Student: Which surface of the target does this nanobody cover?

Tutor: It covers a helix and the neighbouring strand and loop of CopZ, a copper chaperone from Bacteroidota. All structures and binding outcomes here are computational estimates, and none has been measured.

Student: Here is the target: MTTVEIFKTNVCEPRTGQRLIKKLLRHYPEARINFDLEDCDRVLRVEGRLLSSEQIAATLQNEGFECEVLN
And the starting nanobody: QVQLQESGGGLVQAGGSLRLSCAASEHTSNLYGVGWFRQAPGKEREFVAAIDLRDGSTYYADSVKGRFTISRDNAKRTQYLQMSSLKPEDTAVYYCAASLFRQGLSNEEYYAYWGQGTQVTVSS

A model of the two together, with the target as the first chain:
């Protein structure tokens, strides 16, 4: 079952966003992942199977960025 | 890992035409845009053209509008830059690139994957 996880982040720069997307793709190689860097919440959208919102958030948090599930 | 390979560059007389091709080594659902950039000797790399892979919208630098056309062949994971009415100032190394973002397609900072480049030389 494919789900969509939406996160509020503080990722501001395209190169940072690219690096983080590539890192998440190592964990979820079939996922569809994108940042909206012009959004006020700097939204990260992850669509895929067997997603862990906690693991996704930790991936960004371990790099020093904020990442929280967005309702 | 996505790798991009340009082809179709070469030497052409002013007023001539060339078609550049950019092939991706593998499929990925995270590519939202593809584009072309060019760099002449001693100059900064500049935007040429881009296409949004979701809706097919195209974007062109003012210096190439009306002369260059970007297109894609989804079945072959290949995109093309048709260059017409070429001028000596179009002489540059042309790079294809692919973006992980749905925005910023004219800004090279938004491109994650880059080809090695192909030389285009326009003689007068």
């Amino acid at each position: 079952m494919t789900t969509v996880e939406i996160f509020k982040t503080n990722v501001c720069e395209p190169r940072t966003g690219q690096r983080l997307i590539k890192k998440l793709l190592r964990h979820y190689p079939e996922a569809r992942i994108n940042f909206d860097l012009e959004d006020c919440d700097r939204v990260l959208r992850v669509e895929g199977r067997l997603l862990s919102s906690e693991q996704i958030a930790a991936t960004l948090q371990n790099e020093g960025f904020e990442c929280e599930v967005l309702n | 890992q996505v790798q991009l390979q340009e082809s179709g560059g070469g030497l052409v007389q002013a007023g001539g035409s060339l078609r550049l091709s950019c092939a991706a080594s593998e499929h990925t659902s995270n590519l939202y845009g593809v584009g072309w950039f060019r760099q002449a000797p001693g100059k900064e790399r500049e935007f040429v053209a881009a296409i949004d892979l979701r809706d097919g919208s195209t974007y062109y630098a003012d210096s190439v509008k009306g002369r260059f056309t970007i297109s894609r062949d989804n079945a072959k994971r290949t995109q093309y830059l048709q260059m017409s009415s070429l001028k000596p100032e179009d002489t540059a190394v042309y790079y294809c690139a692919a973006s992980l973002f749905r925005q910023g397609l004219s800004n090279e900072e938004y491109y994650a994957y880059w080809g090695q480049g192909t030389q285009v030389t326009v003689s007068s």
Where do they meet?

Tutor: Numbering sequentially along each chain, the binder's CDR3 lies against target P14 to K22 and D36 to E38, while CDR1 meets target L25 and A31 to N34. Each round is compared with the parent sequence, the best design so far.

Student: Would you expect L100Y with F101H to help the binder engage?

Tutor: No, it should hinder engagement greatly. In the parent, L100 rests on target Q18, I21 and K22, and F101 on P14, G17, Q18 and L37. The variant has no reliable pose; perhaps these more polar rings suit that largely nonpolar patch poorly.

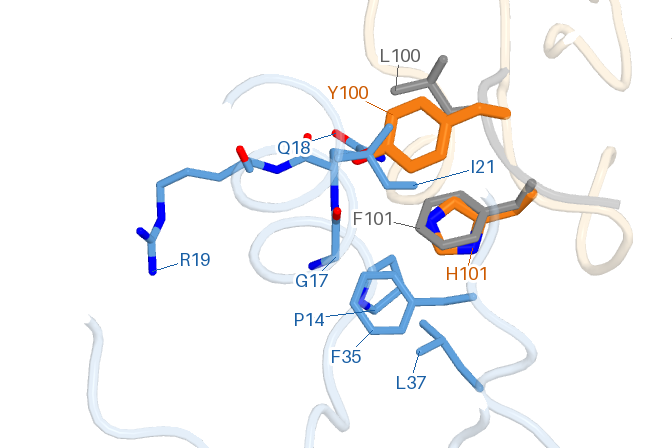
L100Y and F101H overlaid on the parent's pose near target P14, Q18 and I21, with old side chains gray, new ones orange and target residues blue. Dashes in these pictures mark polar contacts in a single prediction; a bond that most other predictions lack is treated as absent in the text.

Student: Do N30T, L100S and F101L represent an improvement?

Tutor: No, a large predicted regression, with no credible placement. The parent's N30 hydrogen-bonds to the backbone of target A31 and I33. Losing that, or shrinking the hydrophobic CDR3 pair, could be responsible.

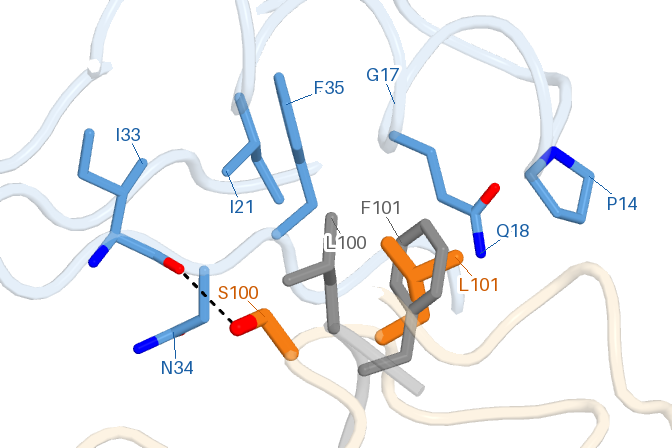
L100S and F101L near target P14, Q18 and I21.

Student: Suppose someone swaps in S29Y, Y32R and F101L. An upgrade?

Tutor: No, a steep predicted downgrade, again without a dependable pose. Binder S29 and Y32 normally touch target R32 and N34. An arginine there might be repelled by target R32, but the changes can't be separated.

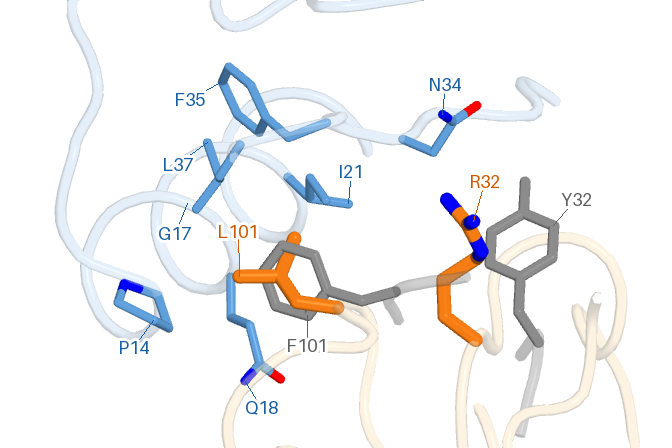
F101L and Y32R near target Q18, N34 and L37.

Student: Would R102N make binding worse or better?

Tutor: Better, by prediction. The binder's R102 sits near target R45, positive beside positive. Neutral asparagine only grazes target N34, so the gain probably comes from relieving repulsion. R102N enters the parent sequence.

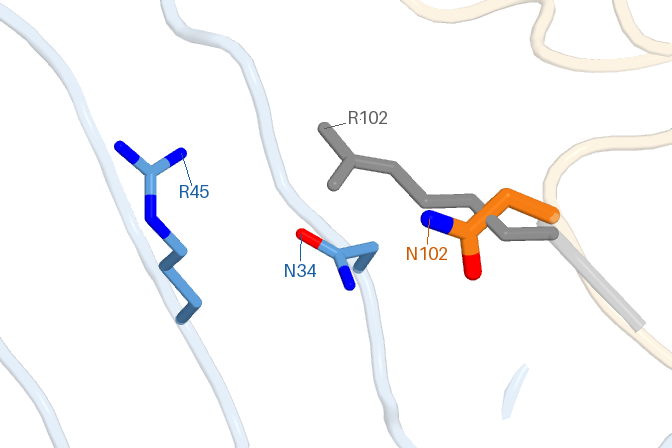
R102N beside target N34 and R45.

Student: Do Y32N, F101Y and N102W make a better or worse binder?

Tutor: A worse one, as modelled. Y101 adds hydrogen bonds to the backbone of target P14 and Q18, and W102 leans on N34. But binder position 32 trades its packing along target R32 to N34, and a bond to the I33 backbone, for a bond to R32. That trade may outweigh the additions.

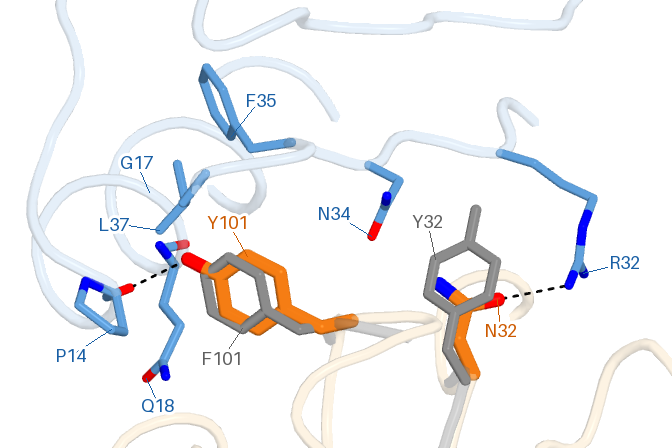
F101Y and Y32N with target P14, Q18, R32 and N34.

Student: Should Y32S with Y110L help?

Tutor: No, it should hinder engagement badly, and no trustworthy pose emerges. The parent's Y32 lies along the target strand and Y110 covers target P14. Smaller side chains plausibly leave those surfaces exposed.

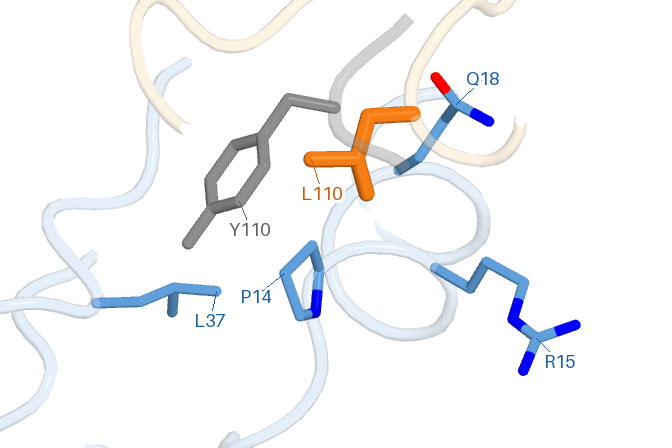
Y110L near target P14, R15 and Q18.

Student: Is N102W with Q103Y an improvement?

Tutor: No, predicted binding is about level. W102 settles against target N34. At 103, tyrosine gives up glutamine's hydrogen bond to target D36, but bonds to the backbone of F35 as well as L37 and lies across D36 to E38. Gains and losses seem to cancel.

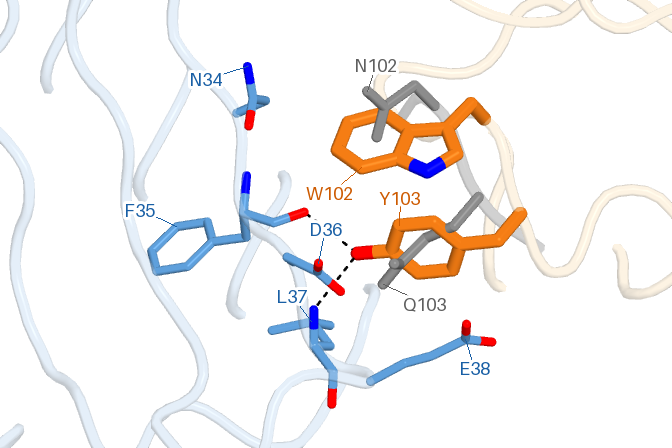
N102W and Q103Y along target N34 to E38.

Student: Would Q103Y alone be an upgrade?

Tutor: No, a large predicted downgrade. Y103 makes the same backbone bonds, but neither replaces glutamine's bond to target D36 nor packs on that loop. The previous round differs only by W102, so the tryptophan may help seat the tyrosine.

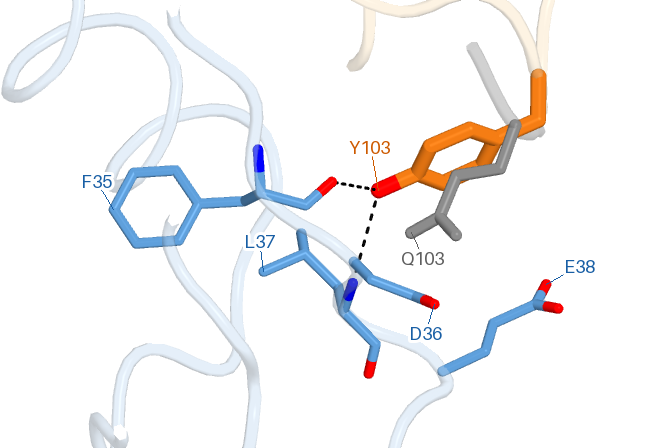
Q103Y beside target F35 to E38.

Student: Would S29A, F101Y and N102W make things worse or better?

Tutor: Better, the predictions say. Binder A29 packs on target R32, which serine only brushed. Y101 keeps phenylalanine's contacts and adds bonds to the backbone of target P14 and Q18, while W102 covers N34 and D36. The same CDR3 pair lost ground alongside Y32N, so keeping Y32, adding A29, or both seem to matter. All three changes carry forward.

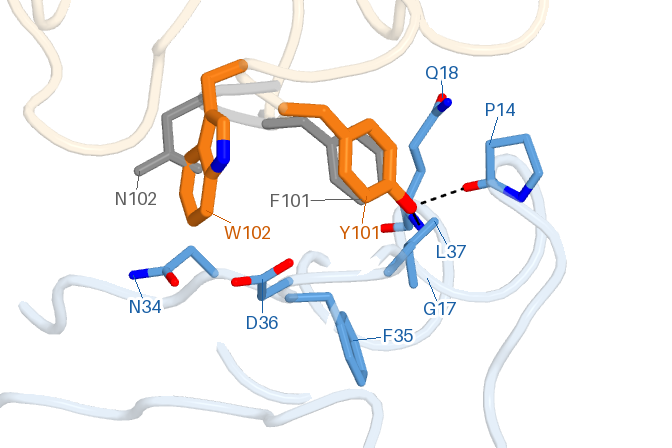
F101Y and N102W with target P14, Q18, N34 and D36.

Student: How would you assess L100F with Q103Y?

Tutor: A better binder, computationally. F100 reaches target K22 as well as Q18 and I21, where the parent's leucine now falls short. Y103, again beside W102, bonds to the backbone of target F35 and L37 and spreads over D36 to E38. Neither change can claim sole credit, and both join the parent sequence.

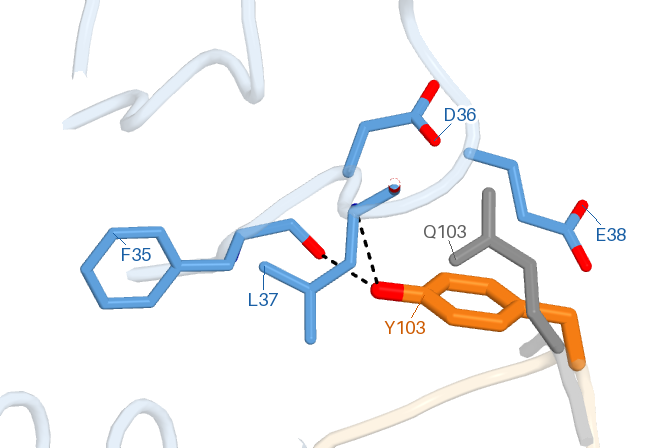
Q103Y against target F35, D36, L37 and E38.

Student: Would you expect N30L with Y101M to help?

Tutor: No, it should hinder engagement severely. L30 touches target R32, but lacks the amide that bonded to the A31 and I33 backbone. M101 touches target F35 in place of tyrosine's packing and bonds at P14 and Q18. Greasy contact seems a poor substitute for those bonds.

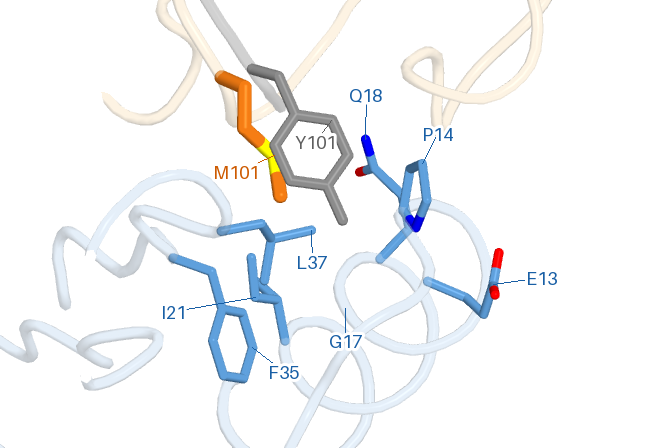
Y101M near target P14, Q18 and F35.

Student: Does Y103F with A112F improve binding?

Tutor: No, it is a large predicted regression. F103 still covers target D36 to E38, but without a hydroxyl it loses the backbone bonds to F35 and L37. F112 keeps alanine's contacts with target Q18 and adds K22, though its bulk might carry a cost the contacts don't show.

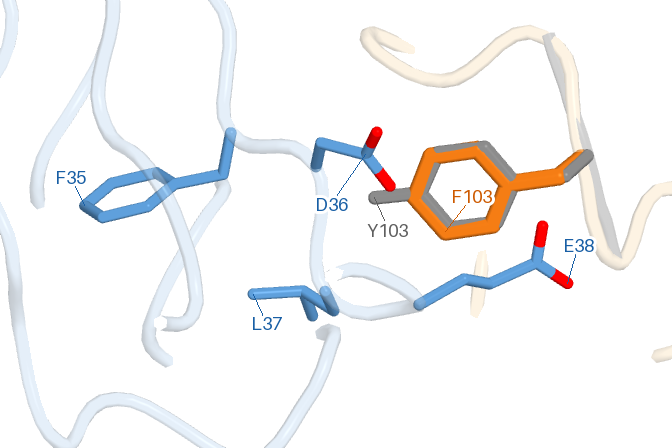
Y103F beside target F35 to E38.

Student: Suppose we take Y101N, Y103F and Y110S. An upgrade?

Tutor: No, a sharp predicted downgrade, with no convincing pose. This removes the rings that cover target P14 and the hydroxyl that reaches the F35 and L37 backbone, probably weakening both sides of CDR3's grip.

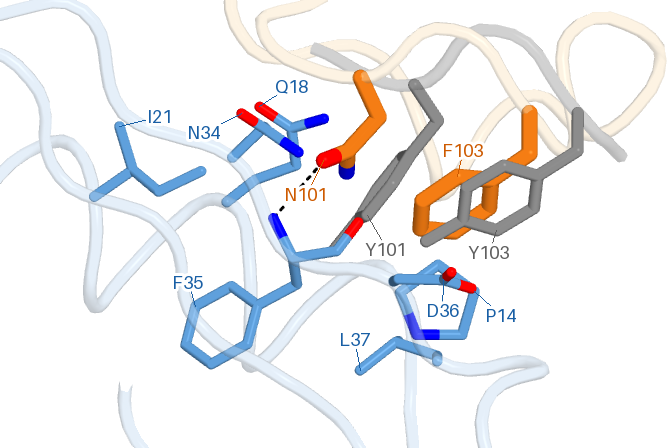
Y101N and Y103F near target P14, Q18, F35 and L37.

Student: Would Y101D with E109D be worse or better?

Tutor: Far worse, as computed. Binder E109 sits near the like-charged target E13, whereas D109 forms a salt bridge with R15. But D101 only hydrogen-bonds to target Q18, abandoning tyrosine's packing on P14, Q18 and L37. The salt bridge apparently cannot make up for the missing ring.

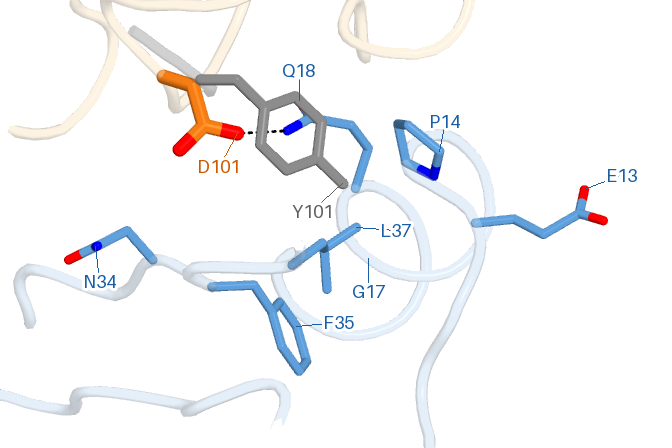
Y101D near target P14, Q18 and L37.

Student: Do Y103F and Y113D give a better or worse binder?

Tutor: A worse one, by prediction. D113 replaces tyrosine's packing on target K22 with a salt bridge, while F103 again loses the backbone bonds. Either could contribute, since an exposed charge pair often gains little in water.

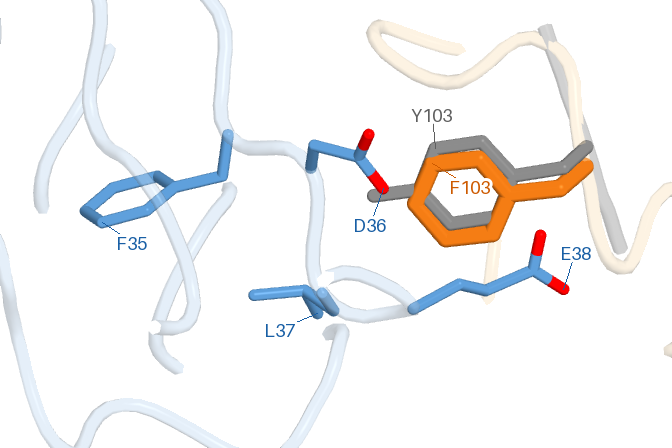
Y103F with target F35, D36, L37 and E38.

Student: Should Y32W with Y103F help?

Tutor: No, it should hinder engagement. Binder Y32 now only skims the target strand, and W32 merely grazes target R32. F103 lacks the bonds to F35 and L37. Every variant containing Y103F falls behind, which implicates the hydroxyl, although that change never appears alone.

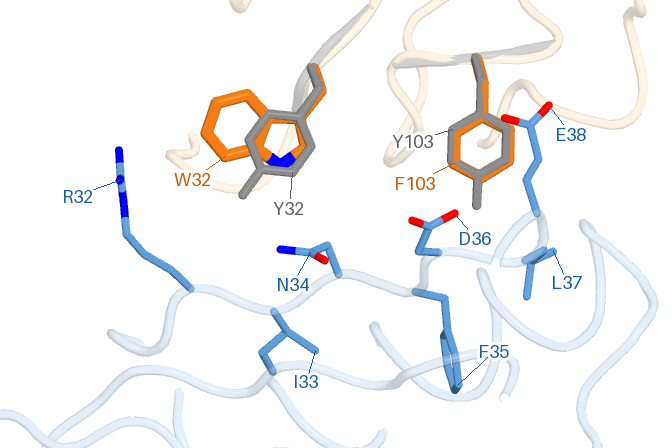
Y32W and Y103F along target R32 to E38.

Student: Which design comes out best overall?

Tutor: The one from round ten, carrying S29A, L100F, F101Y, R102W and Q103Y. It has a confidently modelled interface and is predicted to bind far better than the start.
Its sequence is: QVQLQESGGGLVQAGGSLRLSCAASEHTANLYGVGWFRQAPGKEREFVAAIDLRDGSTYYADSVKGRFTISRDNAKRTQYLQMSSLKPEDTAVYYCAASFYWYGLSNEEYYAYWGQGTQVTVSS

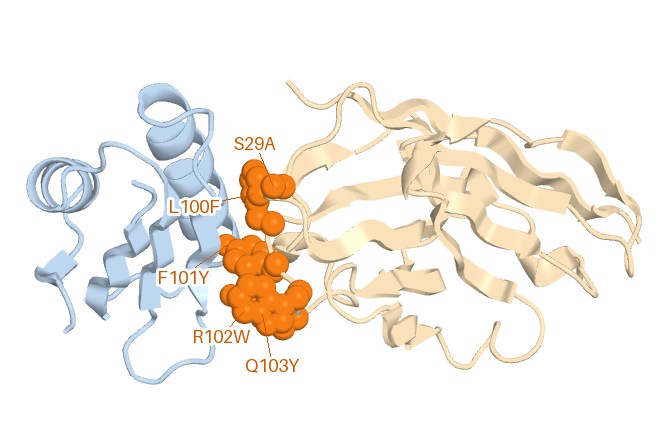
The final complex, with the target pale blue, the binder pale orange and side chains that differ from the start as orange spheres.

Student: So what does this target want from a binder?

Tutor: The predictions favor an aromatic run in CDR3. F100 lies on the target helix at Q18, I21 and K22, and W102 covers target N34 and D36. Tyrosines at 101 and 103 both pack and hydrogen-bond to the target's backbone, with Y103 faring best beside F100, Y101 and W102. Around that core, the favored design has a small A29 against target R32, the N30 amide bonding to target backbone, and Y110 and Y113 on target P14 and K22.

The predictions argue against a positive charge at binder 102 and against Y103 without its tryptophan neighbour. On evidence from combined changes, they also disfavor replacing N30 or Y32, losing the ring at 101 or 110, dropping the hydroxyl at 103, and giving up aromatic packing in exchange for salt bridges.